User: The target is a protein-serine/threonine phosphatase from an unclassified Phytomonas.

Target sequence: MRNLLDAELDATNTAHRMRPHPPVTSVLDNQLFIGGLPDNEALQILRKEGVKHIINCCAQEYLTDPLIAEEFHAHNLECYDTADYFILHHDYEPFAKLLMNILQKQEKVFVHCIGGINRSVTLCCTFLMEMLQISPVAAVKKLRKNGRMYILDNVSFRHQLVDFYFQVVLPRINEEEVLHRA

Starting nanobody, numbered sequentially rather than by an antibody scheme: QVQLQESGGGLVQAGGSLRLSCAASGRTRRLIDVGWFRKAPGKEREFVAAINLPFDIIYYADSVKGRFAFSRDNAKNTVYLQMNSLKPEDTAVYYCVARKRFTSNLSLPEEYDYWGQGTQVTVSS

All structures and binding changes here are computed, not measured in the lab.

How does predicted affinity change with R30K+S104Y?

Expert: It falls sharply, and the candidate has no reliable pose. In the parent, the best design so far, R30 in CDR1 hydrogen-bonds to target Q133 and touches I173, while S104 in CDR3 grazes target Q31 and L103. Lysine may not replace arginine's bonding, or tyrosine may crowd its site.

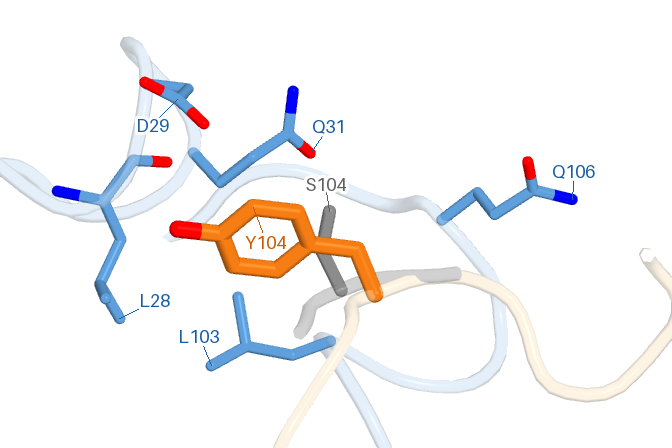
S104Y near target Q31, L103 and Q106, with the old side chain gray, the new one orange and target residues blue. Only one of the repeated predictions is pictured each time, with dashes for its possible hydrogen bonds; the text goes by what most predictions agree on, which may be fewer bonds.

User: True or false: N52Q+N105R would cost the binder some binding.

Expert: True, much of its predicted binding is lost. The parent's N52 in CDR2 rests on target M100, and its N105 in CDR3 on target Q106. Both replacements are longer and may not fit, but the pose is too uncertain to tell.

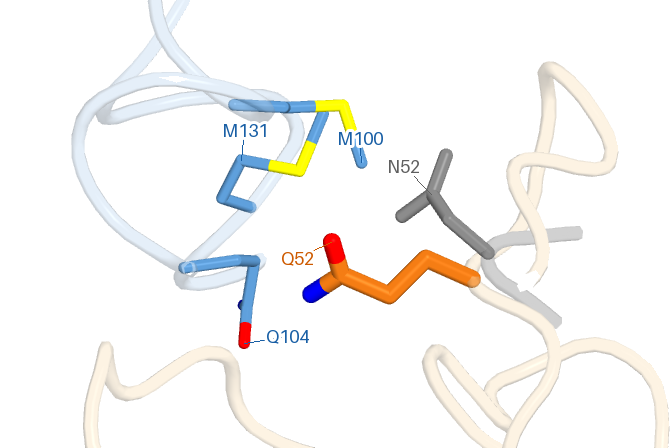
N52Q near target M100, Q104 and M131.

User: Does R27G+R99I help or hurt?

Expert: It hurts predicted binding badly, leaving no dependable pose. Binder R27 in CDR1 hydrogen-bonds to the target's I173 backbone, which a glycine side chain cannot do. Binder R99 only brushes target Q104, though it might support CDR3's shape.

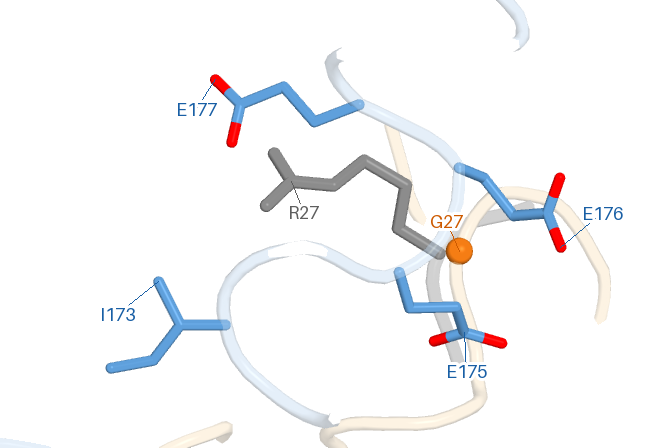
R27G overlaid on the parent's pose, near target I173, E175, E176 and E177.

User: Does N52P+T103N make this a weaker binder?

Expert: Yes, far weaker in the prediction, with no settled placement. The parent's N52 touches target M100, and its T103 backbone hydrogen-bonds to target Q104. Either mutation could reshape its loop, particularly the rigid proline.

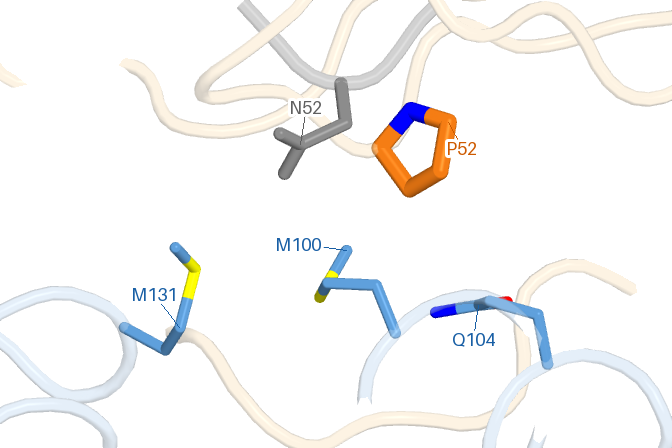
N52P overlaid on the parent's pose, near target M100, Q104 and M131.

User: Does I57Q+L106I bind less or more avidly than the parent?

Expert: Much less avidly, as modelled. In CDR2, I57 lies against target K97 and M100; glutamine keeps K97 and bonds to its backbone, but loses M100. In CDR3, I106 retains leucine's contact with target Q104 and adds a backbone hydrogen bond. Binder R101 also leaves target L132. The new bonds apparently cannot repay the lost hydrophobic contact.

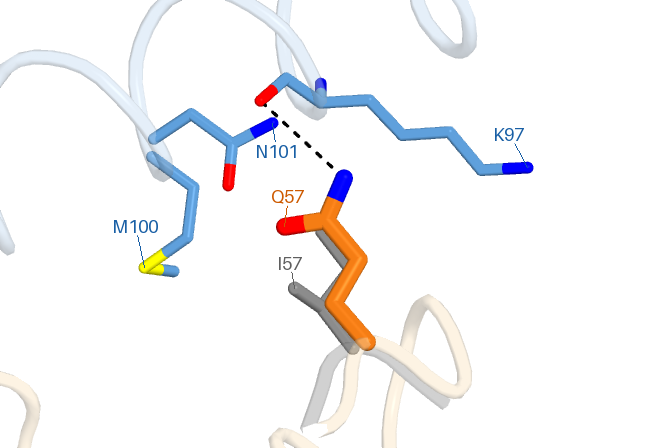
I57Q near target K97, M100 and N101.

User: Is P54W+N105Y an improvement or a regression?

Expert: A large predicted regression, without a trustworthy pose. The parent's P54 in CDR2 sits against target M131 and R172, and its N105 against target Q106. Bulky aromatics may overfill either site.

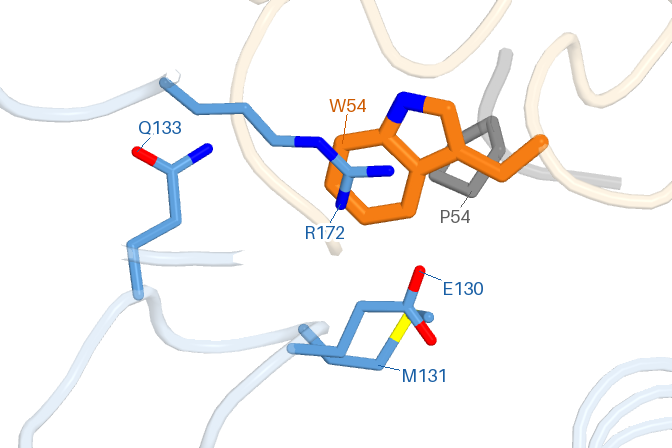
P54W near target E130, M131, Q133 and R172.

User: Describe the change in predicted affinity from E111K.

Expert: It rises, and this candidate becomes the parent. Neither residue at this CDR3 position steadily touches the target, and the binder loses F102's contact with target F127 and T103's bond to target Q104. The contacts don't explain the gain; the charge reversal may act indirectly.

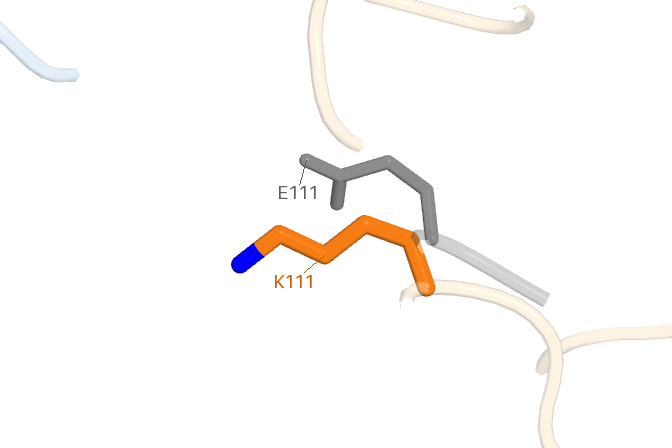
E111K, with no target residue close enough to draw.

User: True or false: R29E would cost some binding.

Expert: True, the predicted loss is large and the pose becomes unreliable. Binder R29 in CDR1 lies against target E175 and hydrogen-bonds to it through its own backbone. Glutamate would put like charges together, so repulsion is a likely cause.

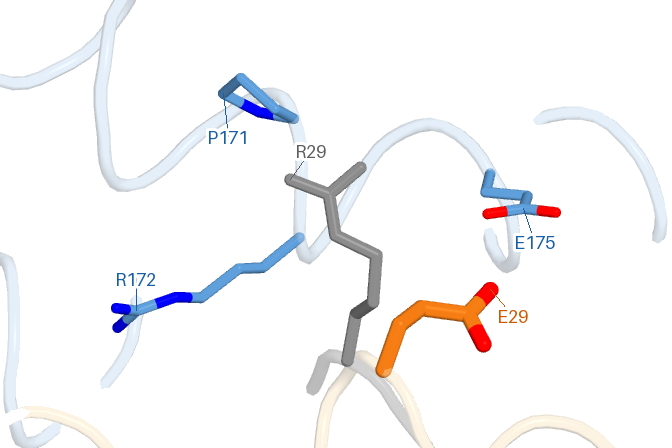
R29E near target P171, R172 and E175.

User: Does F55L+R101A help or hurt?

Expert: It helps predicted binding, and both mutations carry forward. In CDR2, leucine keeps phenylalanine's contacts with target A96, M100 and M131 but gives up Y92, K97 and E130. In CDR3, alanine drops arginine's faint contact with target M131 and L132. Elsewhere, binder P54, Y59 and F102 engage target R172, N101 and F127 respectively, while CDR1 loses contacts with E175 and E176. Smaller side chains may let the loops settle better, though neither mutation is isolated.

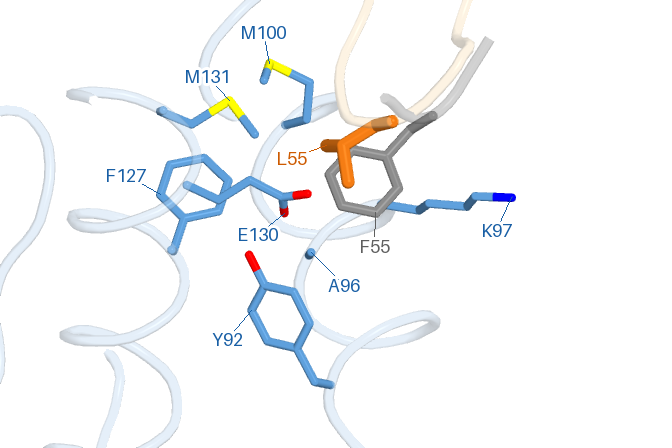
F55L near target Y92, A96, M100 and M131.

User: Does S104P weaken the binder?

Expert: No, predicted binding is about unchanged, and the parent stays. Binder S104 now hydrogen-bonds to target Q31 and Q106 and touches L103. Proline loses both bonds but nestles against Q31 and L103, while binder R27 gains target E176 and H180. These contacts may offset the missing bonds.

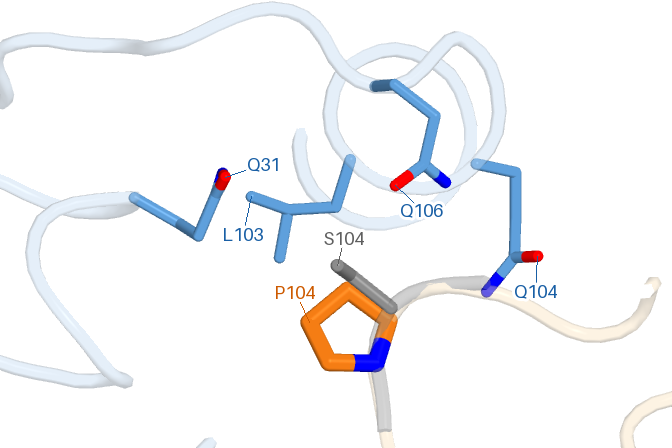
S104P near target Q31, L103, Q104 and Q106.

User: Does P54V+L106Y bind less or more avidly?

Expert: Less avidly, by prediction. Valine keeps proline's contacts with target E130, M131 and R172. Tyrosine, like leucine, meets target Q104, adding a bond to its backbone and contact with target Q106. But the pose shifts, and binder R30 and Y59 lose contacts, which may outweigh the gains.

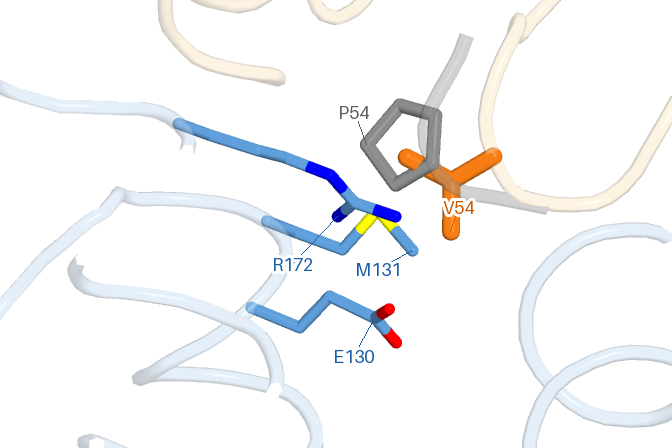
P54V near target E130, M131 and R172.

User: Is L55I+S104D an improvement or a regression?

Expert: A severe predicted regression, with no credible pose. Isoleucine branches nearer the backbone and may not fit leucine's place against target A96, M100 and M131. Aspartate brings charge where serine touches the hydrophobic target L103. Either could be responsible.

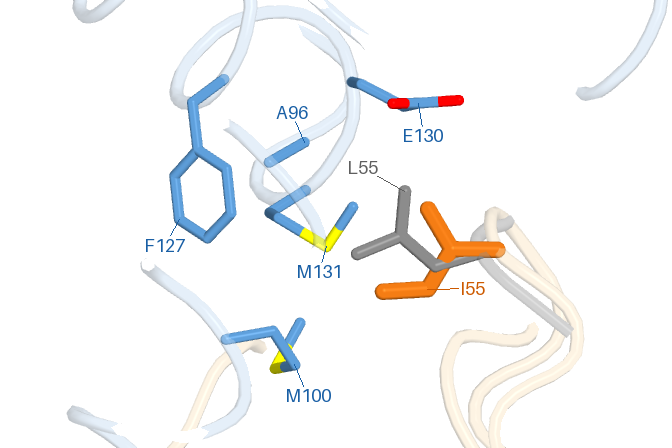
L55I overlaid on the parent's pose, near target A96, M100 and M131.

User: What happens to predicted affinity with F102I+S104Y?

Expert: It falls. In CDR3, isoleucine keeps phenylalanine's contacts with target M100, F127 and M131 and gains a backbone bond to M131, but misses L28 and L132. Tyrosine lies against target D29 and Q31, giving up serine's hydrogen bonds and L103 contact. Both changes plausibly worsen the hydrophobic fit.

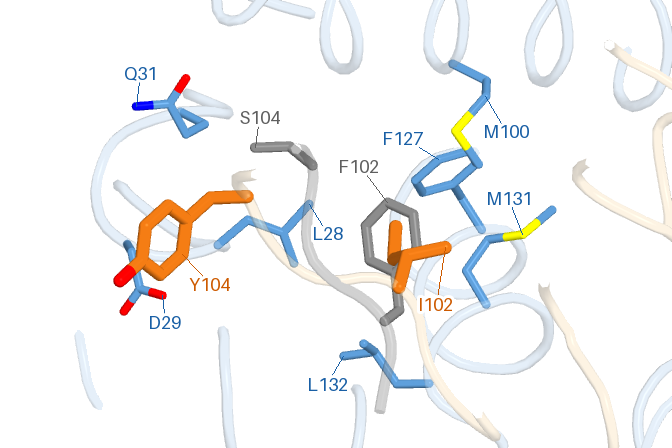
F102I and S104Y near target L28, Q31, F127, M131 and L132.

User: True or false: Y59D would cost some binding.

Expert: False, predicted binding holds about level, and the parent is kept. Binder Y59 in CDR2 hydrogen-bonds to target N101 and leans on Q104, whereas the shorter aspartate only skims Q104. Tyrosine's contacts therefore seem dispensable.

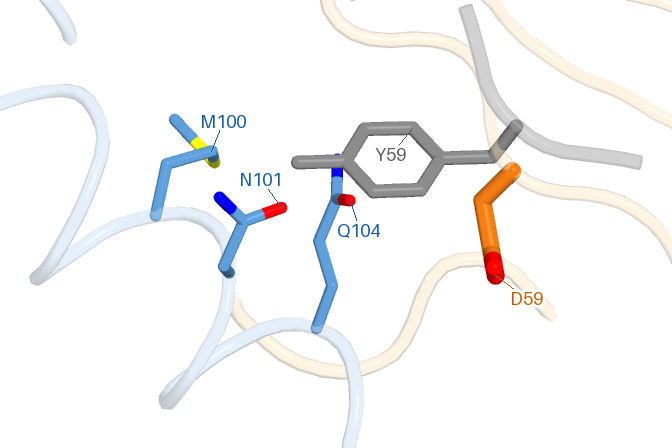
Y59D near target M100, N101 and Q104.

User: Does I32Y help or hurt?

Expert: It hurts predicted binding greatly. Binder I32 in CDR1 touches target M131 and Q133. Tyrosine keeps both and hydrogen-bonds to the backbones of target E130 and M131, but binder R30 loses its backbone bond to Q133 and F102 loses target F127. The larger ring may displace its neighbors.

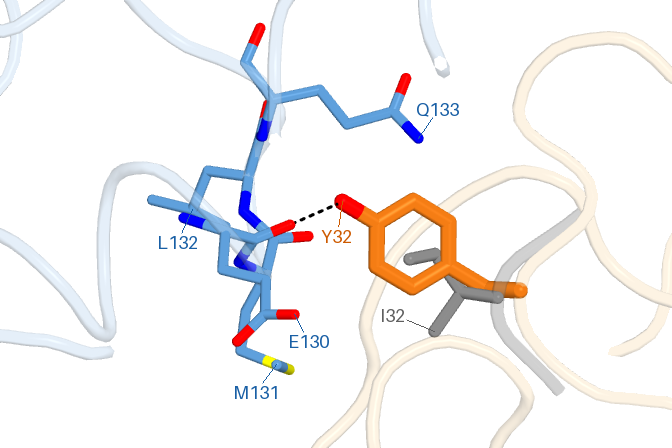
I32Y near target E130, M131, L132 and Q133.

User: Does Y59D+S104T make the binder weaker?

Expert: No, it is predicted to be stronger and becomes the parent. D59 again gives up the bond to target N101. Threonine keeps serine's bonds to target Q31 and Q106 and its L103 contact, and also presses against Q31. Since Y59D alone is neutral, threonine's extra methyl probably supplies the gain, at least alongside D59.

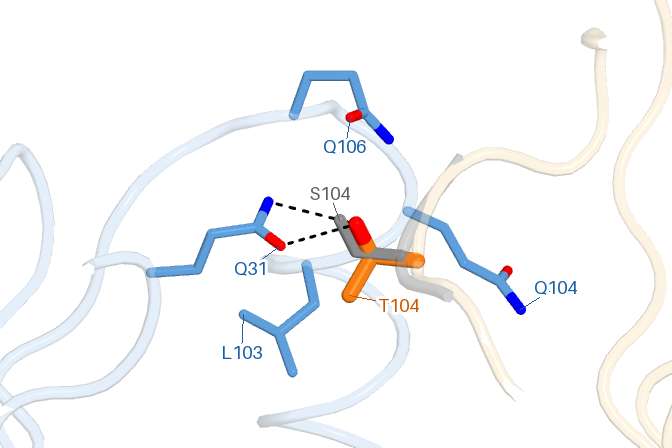
S104T near target Q31, L103, Q104 and Q106.

User: Does L55M+L106Q bind less or more avidly?

Expert: Less avidly, as computed. Methionine keeps leucine's contacts and adds target K97, but glutamine hardly reaches target Q104, where binder L106 rests. Binder T104 also loses its bond to target Q106, and F102 its contact with target L132. A loosened CDR3 may be the cause, though the mutations aren't separated.

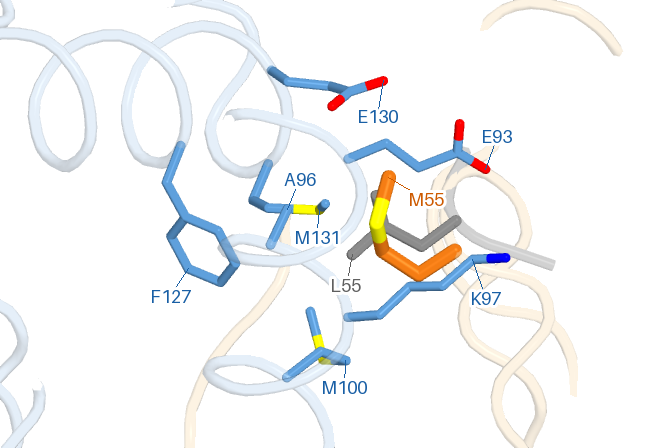
L55M near target A96, K97, M100 and M131.

User: Which design is best overall, and what does this target want?

Expert: The best carries F55L+Y59D+R101A+S104T+E111K. It is predicted to bind far better than the start, with a confidently modelled interface.

Final sequence: QVQLQESGGGLVQAGGSLRLSCAASGRTRRLIDVGWFRKAPGKEREFVAAINLPLDIIDYADSVKGRFAFSRDNAKNTVYLQMNSLKPEDTAVYYCVARKAFTTNLSLPEKYDYWGQGTQVTVSS

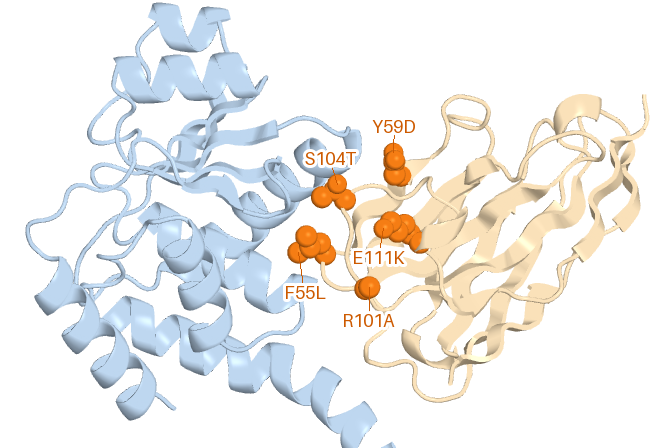
The final complex, with the target pale blue, the binder pale orange and side chains that differ from the start as orange spheres.

The predictions favor hydrophobic coverage of the target's helical patch around A96, M100, M131 and L132. The binder supplies it with compact P54, aliphatic L55 and I57, and aromatic F102, although evidence for these choices comes from paired mutations.

On one flank, they favor a compact residue at binder position 104, best of all threonine, against target Q31, L103 and Q106, with binder N105 on target Q106 and binder L106 on target Q104. On the other, they favor CDR1 arginines: R27 forms a salt bridge with target E176, R29 meets E175, and R30 holds Q133 and I173, with binder I32 also against Q133. Binder positions 59 and 101 need no large side chain, and lysine is favored at 111 for unclear reasons.

The clearest things to avoid are negative charge at binder position 29 and a bulky ring at 32. Trading hydrophobic contact for polar groups also looks unfavorable, and extra hydrogen bonds do not by themselves raise predicted affinity.